# Fitting an antibody to ribosome-binding factor A

A tyrosine sits on a helix of ribosome-binding factor A from Alphaproteobacteria, amid greasy side chains and lysines. Our binder, an antibody Fv, faces this patch. Nothing here has been made or tested: structures and outcomes alike are computed.

Target: MPVLKLYKDKNIDCKIDLVLIEDYLIKIMNAELNAKFENCQIIWITTEIFKSEYKIYGELLLRKNENRTNLIKNNFLNKIGKKLSKSFSTNIRLRSFSIKDELINAAQIKLGEDDDR

Starting binder: VH: EVQLQESGPSLVKPSQTLSLTCSVTGDDFDWVQWSWIRKFPGNKLEYMGYILEDDYKYYHPSLKSRISITRDTSKNQYYLQLNSVTTEDTATYYCARMGGYYWGQGTSVTVSS VL: DIVLTQSPATLSVTPGDSVSLSCRASQSIQNRLHWYQQKSHESPRLLIKYVSKSASGIPSRFSGSGSGTDFTLSINSVETEDFGMYFCQQGLPQPDTFGGGTKLEIK

Numbering runs sequentially along each chain. Binder residues are marked heavy or light, and all others belong to the target, including that tyrosine, Tyr24. The starting design is our first running best.

## Round 1: heavy F29I, light Q94V

Problem: What's the likely effect of heavy F29I with light Q94V?

Solution: Likely a loss in binding. Light Val94 keeps the glutamine's contact with Phe37, but heavy Ile29 loses the phenylalanine's hold on Ile16. The binder shifts, taking heavy Trp31 away from Ile21, Tyr24 and Leu25.

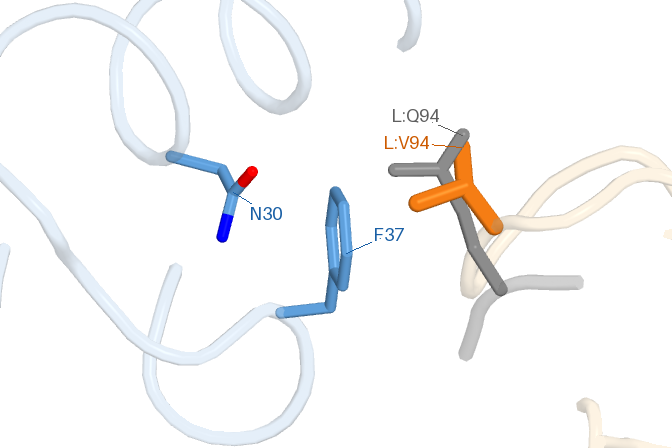
Light Q94V near Asn30 and Phe37, with the old side chain gray, the new one orange and target residues blue. Only one of the repeated predictions is pictured each time, with dashes for its possible hydrogen bonds; the text counts only contacts that most of the models share.

## Round 2: heavy W31Q/L52V/Y56L, light Y50K

Problem: Imagine the running best with these edits. How would its affinity compare?

Solution: Far lower predicted affinity, with no reliable pose. Heavy Trp31 had nestled among Ile21, Tyr24, Leu25, Lys83 and Leu84 and hydrogen-bonded to Ser87. Glutamine probably cannot fill that greasy space, though the other edits also disturb contacts.

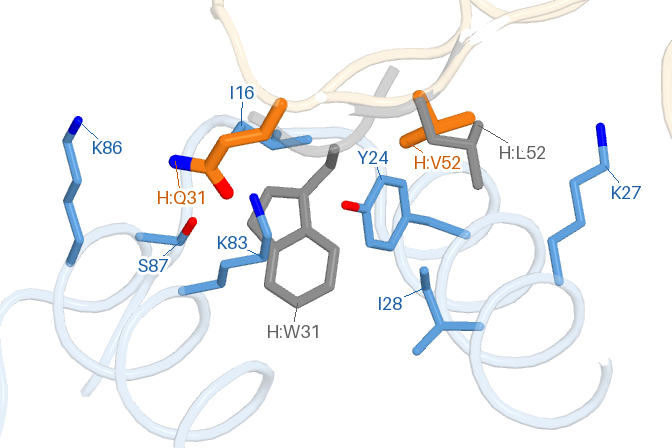
Heavy W31Q/L52V, overlaid on the earlier pose, near Tyr24, Lys27, Lys83 and Ser87.

## Round 3: heavy D54E/M98D

Problem: Suppose we introduce heavy D54E/M98D. What happens to binding?

Solution: Predicted binding increases, making this the running best. Heavy Asp54 had no lasting contact. Glutamate, one carbon longer, hydrogen-bonds to Tyr24, leans on Lys79 and forms a salt bridge with Lys83. Heavy Asp98 meets Leu20 as methionine did. The extra reach plausibly helps, though neither edit is tried alone.

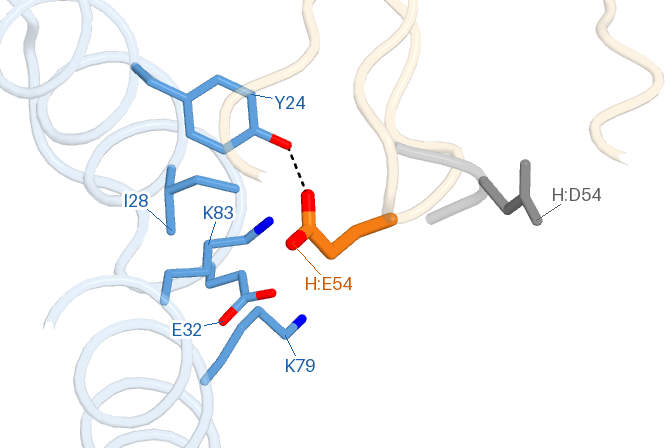
Heavy D54E with Tyr24, Lys79 and Lys83.

## Round 4: heavy F29L/V32A/L52P, light L92I

Problem: True or false: these edits would favor binding.

Solution: False; they are predicted to disfavor it heavily, and no trustworthy pose emerges. Heavy Leu52 had covered Tyr24, Lys27 and Ile28, heavy Phe29 met Ile16 and Leu20, and light Leu92 met Phe37 and Glu38. Proline may distort its loop, but blame cannot be assigned.

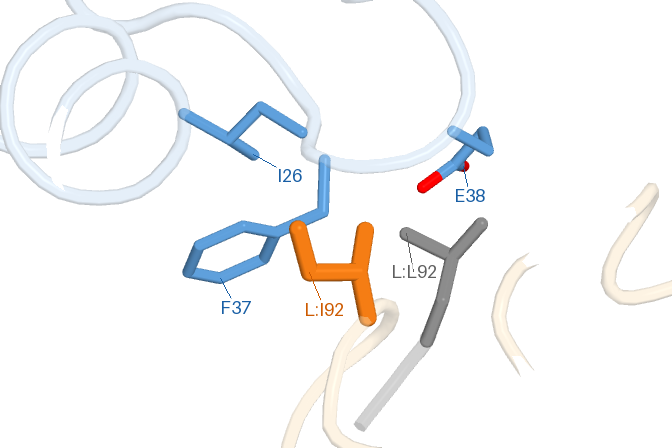
Light L92I, overlaid on the earlier pose, near Ile26, Phe37 and Glu38.

## Round 5: heavy F29H/Q33I

Problem: Does heavy F29H/Q33I improve binding?

Solution: Yes, by prediction, and both edits carry forward. Heavy position 33 trades a hydrogen bond to Lys27 for nonpolar contact with both Tyr24 and Lys27. An aromatic ring and a lysine's carbon stem plausibly suit isoleucine. Heavy His29 keeps Ile16, which heavy Trp31 now also reaches.

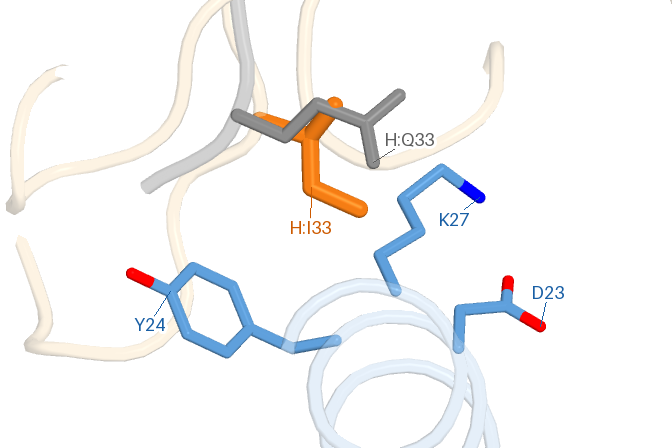
Heavy Q33I with Asp23, Tyr24 and Lys27.

## Round 6: heavy Y56Q, light Y50N/K53N/L92K

Problem: Would ordering this variant give me a better binder?

Solution: No, a predicted equivalent, so the running best stays. Heavy Gln56 keeps Ala31 and a hydrogen bond to Glu32, but drops Ile28 and Lys79. Both light asparagines lose Val19, and light Lys92 swaps Phe37 for Glu38. These contacts may be dispensable, or their loss offset.

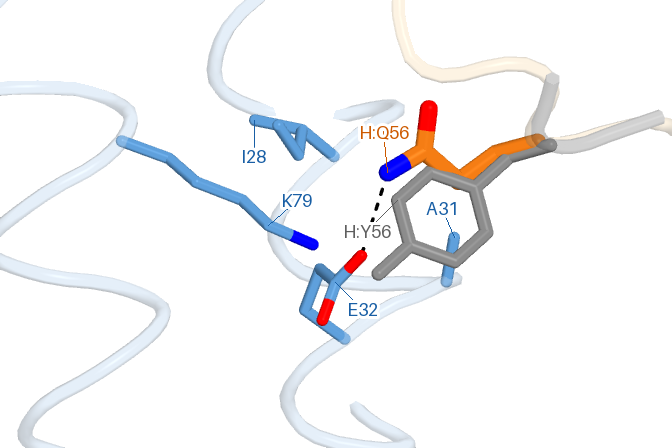
Heavy Y56Q with Ile28, Ala31, Glu32 and Lys79.

## Round 7: heavy I33H/L52P

Problem: What's the likely effect of heavy I33H/L52P?

Solution: Likely a large loss in binding. Heavy His33 keeps Lys27 but loses Tyr24, which heavy Pro52 only grazes. Heavy Glu54 also loses its bonds to Tyr24 and Lys83. Together, the edits seem to undo the nonpolar cover around the tyrosine.

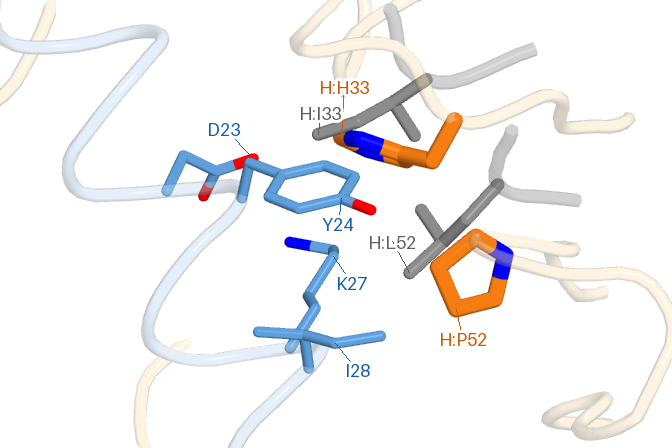
Heavy I33H/L52P with Tyr24, Lys27 and Ile28.

## Round 8: heavy V32T/E53Q/Y56D, light Q30G

Problem: Imagine the running best with these changes. How would its affinity compare?

Solution: Higher predicted affinity, so all are kept. The contacts offer little explanation. Heavy Gln53 retains a backbone hydrogen bond to Tyr24, heavy Thr32 stays marginal, and heavy Tyr58 gains Phe37. Yet heavy Asp56 gives up hydrogen bonds and sits beside like-charged Glu32, while light Gly30 loses a bond to Glu38's backbone.

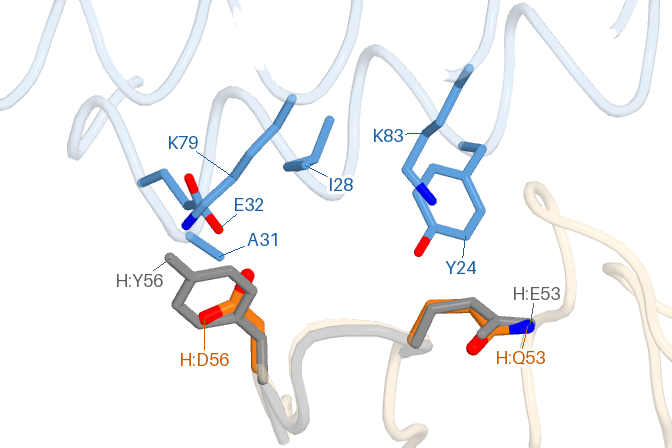
Heavy Y56D/E53Q with Tyr24, Ala31 and Glu32.

## Round 9: heavy L52G/G99T, light R32Q/P93F

Problem: Suppose we introduce these edits. What happens to binding?

Solution: Predicted binding drops sharply. Heavy Gly52 has no side chain to cover Tyr24, Lys27 and Ile28, and light Gln32 loses arginine's faint contacts. Heavy Thr99 gains a hydrogen bond to Asp23 and light Phe93 settles against Glu38, apparently without compensating.

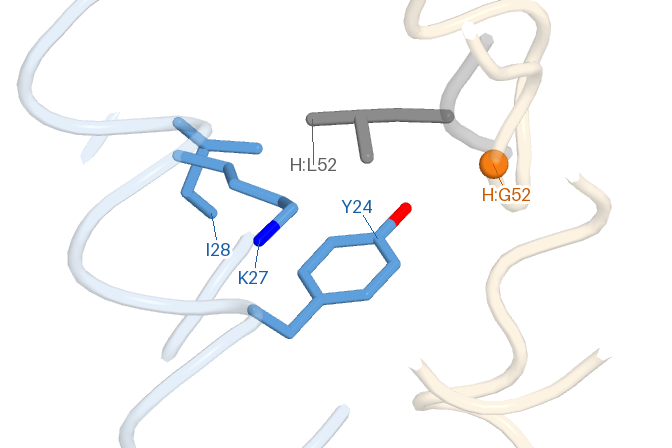
Heavy L52G with Tyr24, Lys27 and Ile28.

## Round 10: heavy Y50D, light S28G

Problem: True or false: heavy Y50D with light S28G would favor binding.

Solution: False; the pair is predicted to disfavor it. Heavy Asp50 adds a salt bridge to Lys27, while light Gly28 loses only a glancing contact with Lys110. Perhaps the lysine is better served by tyrosine's broad ring than by a charge that is costly to strip of water.

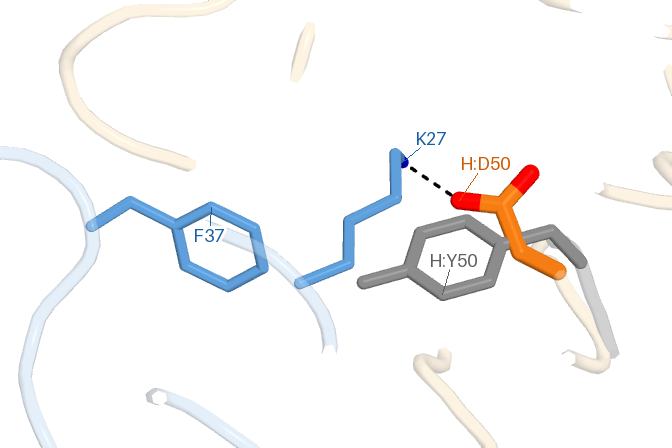
Heavy Y50D with Lys27 and Phe37.

## Round 11: heavy D30V/I33L

Problem: Does heavy D30V/I33L improve binding?

Solution: No, it's predicted to be roughly neutral, and neither edit is kept. Heavy Leu33 covers Tyr24 and Lys27 as isoleucine did. Heavy Val30 loses the salt bridge to Lys86 but keeps its backbone hydrogen bond to Lys83, suggesting the charge is optional.

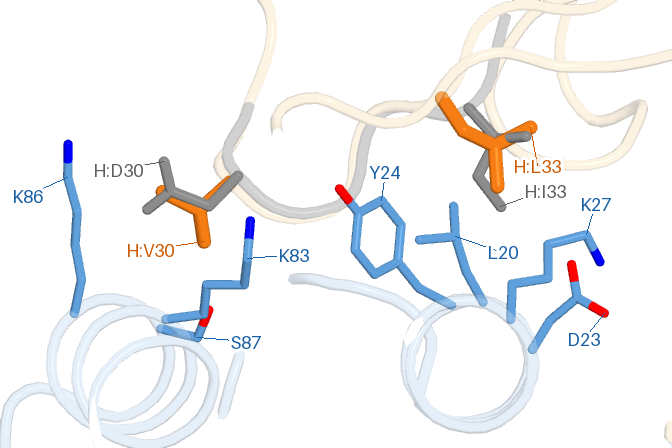
Heavy D30V/I33L with Tyr24, Lys27, Lys83 and Lys86.

## Round 12: heavy L52W, light S28Q/S56Y/G91W

Problem: Would ordering this variant give me a better binder?

Solution: No, a much worse one by prediction, with no dependable pose. Every edit adds bulk. The original light residues only brushed the target, while heavy Leu52 already lay against Tyr24, Lys27 and Ile28, so crowding is a reasonable guess.

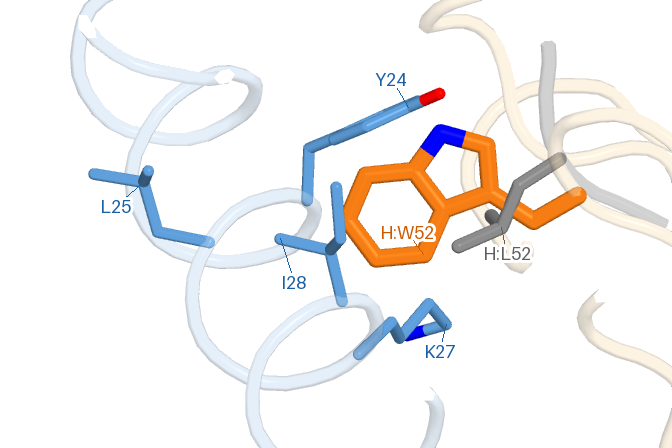
Heavy L52W, overlaid on the earlier pose, near Tyr24, Lys27 and Ile28.

## Round 13: heavy L52D/D56M

Problem: What's the likely effect of heavy L52D/D56M?

Solution: Likely a loss in binding. Heavy Asp52 hydrogen-bonds to Tyr24 but abandons Lys27 and Ile28, which heavy Met56 takes over. The binder moves, and heavy Gln53 and Glu54 lose their hydrogen bonds to Tyr24. A charge probably fits poorly in leucine's greasy seat.

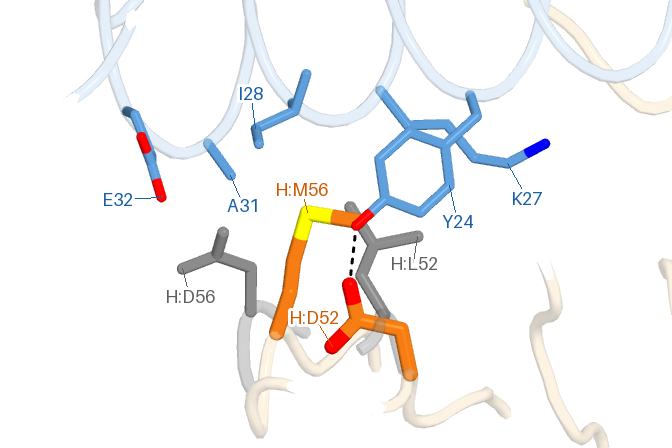
Heavy D56M/L52D with Tyr24, Lys27, Ile28 and Ala31.

## Round 14: heavy D30E, light P93I

Problem: Imagine the running best with heavy D30E and light P93I. How would its affinity compare?

Solution: Comparable predicted affinity, so we keep neither. Heavy Glu30 repeats aspartate's contacts with Lys83 and Lys86, and light Ile93, like proline, only skims Glu38. Extra length seems to add nothing here.

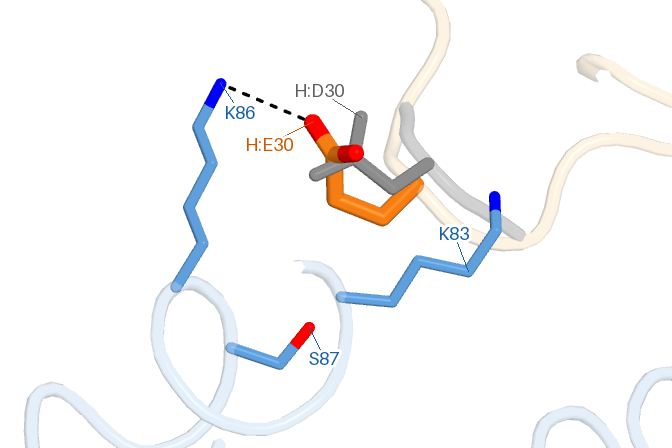
Heavy D30E with Lys83, Lys86 and Ser87.

## Round 15: heavy Y101F, light Q94R

Problem: Suppose we introduce heavy Y101F and light Q94R. What happens to binding?

Solution: Predicted binding stays put, as does the running best. Lacking a hydroxyl, heavy Phe101 loses the hydrogen bond to Asp17, along with contact with Leu20. Light Arg94 trades Phe37 for a salt bridge with Glu38. The changes may cancel, or both matter little.

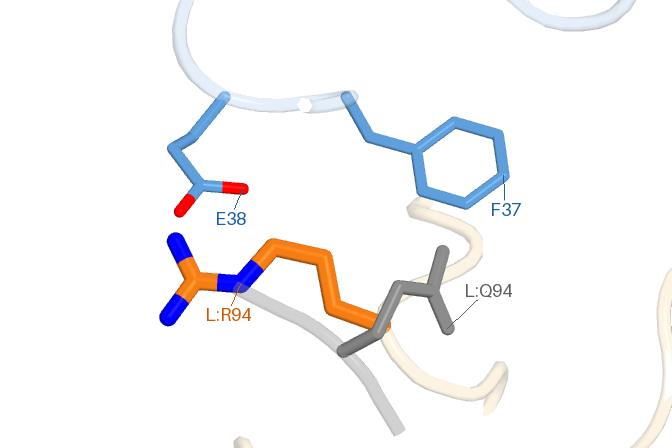
Light Q94R with Phe37 and Glu38.

## What this target wants

The overall best comes from round 8, carrying heavy F29H/V32T/Q33I/E53Q/D54E/Y56D/M98D and light Q30G. It is predicted to bind far better than the start, with a confidently modelled interface.

Final binder: VH: EVQLQESGPSLVKPSQTLSLTCSVTGDDHDWTIWSWIRKFPGNKLEYMGYILQEDDKYYHPSLKSRISITRDTSKNQYYLQLNSVTTEDTATYYCARDGGYYWGQGTSVTVSS VL: DIVLTQSPATLSVTPGDSVSLSCRASQSIGNRLHWYQQKSHESPRLLIKYVSKSASGIPSRFSGSGSGTDFTLSINSVETEDFGMYFCQQGLPQPDTFGGGTKLEIK

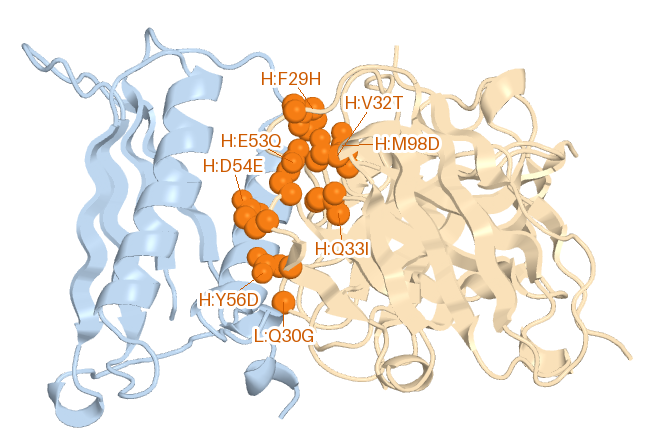
The final complex, with the target pale blue, the binder pale orange and side chains that differ from the start as orange spheres.

The predictions favor nonpolar cover around Tyr24, mostly from the heavy chain: tryptophan at 31 reaching Ile21, Leu25 and Leu84, isoleucine or leucine at 33, and leucine at 52 spanning Tyr24, Lys27 and Ile28. They also favor heavy Tyr50 against Lys27 and heavy Glu54, long enough to link Tyr24 and Lys83. Heavy positions 30 and 56 and the light contacts around Val19 and Phe37 look more forgiving.

Because edits came in groups, each preference is an inference. The predictions argue against trading central packing for a salt bridge, removing heavy Trp31, and above all replacing heavy Leu52: every variant that did so fared worse, whether the newcomer was smaller, larger, rigid or charged.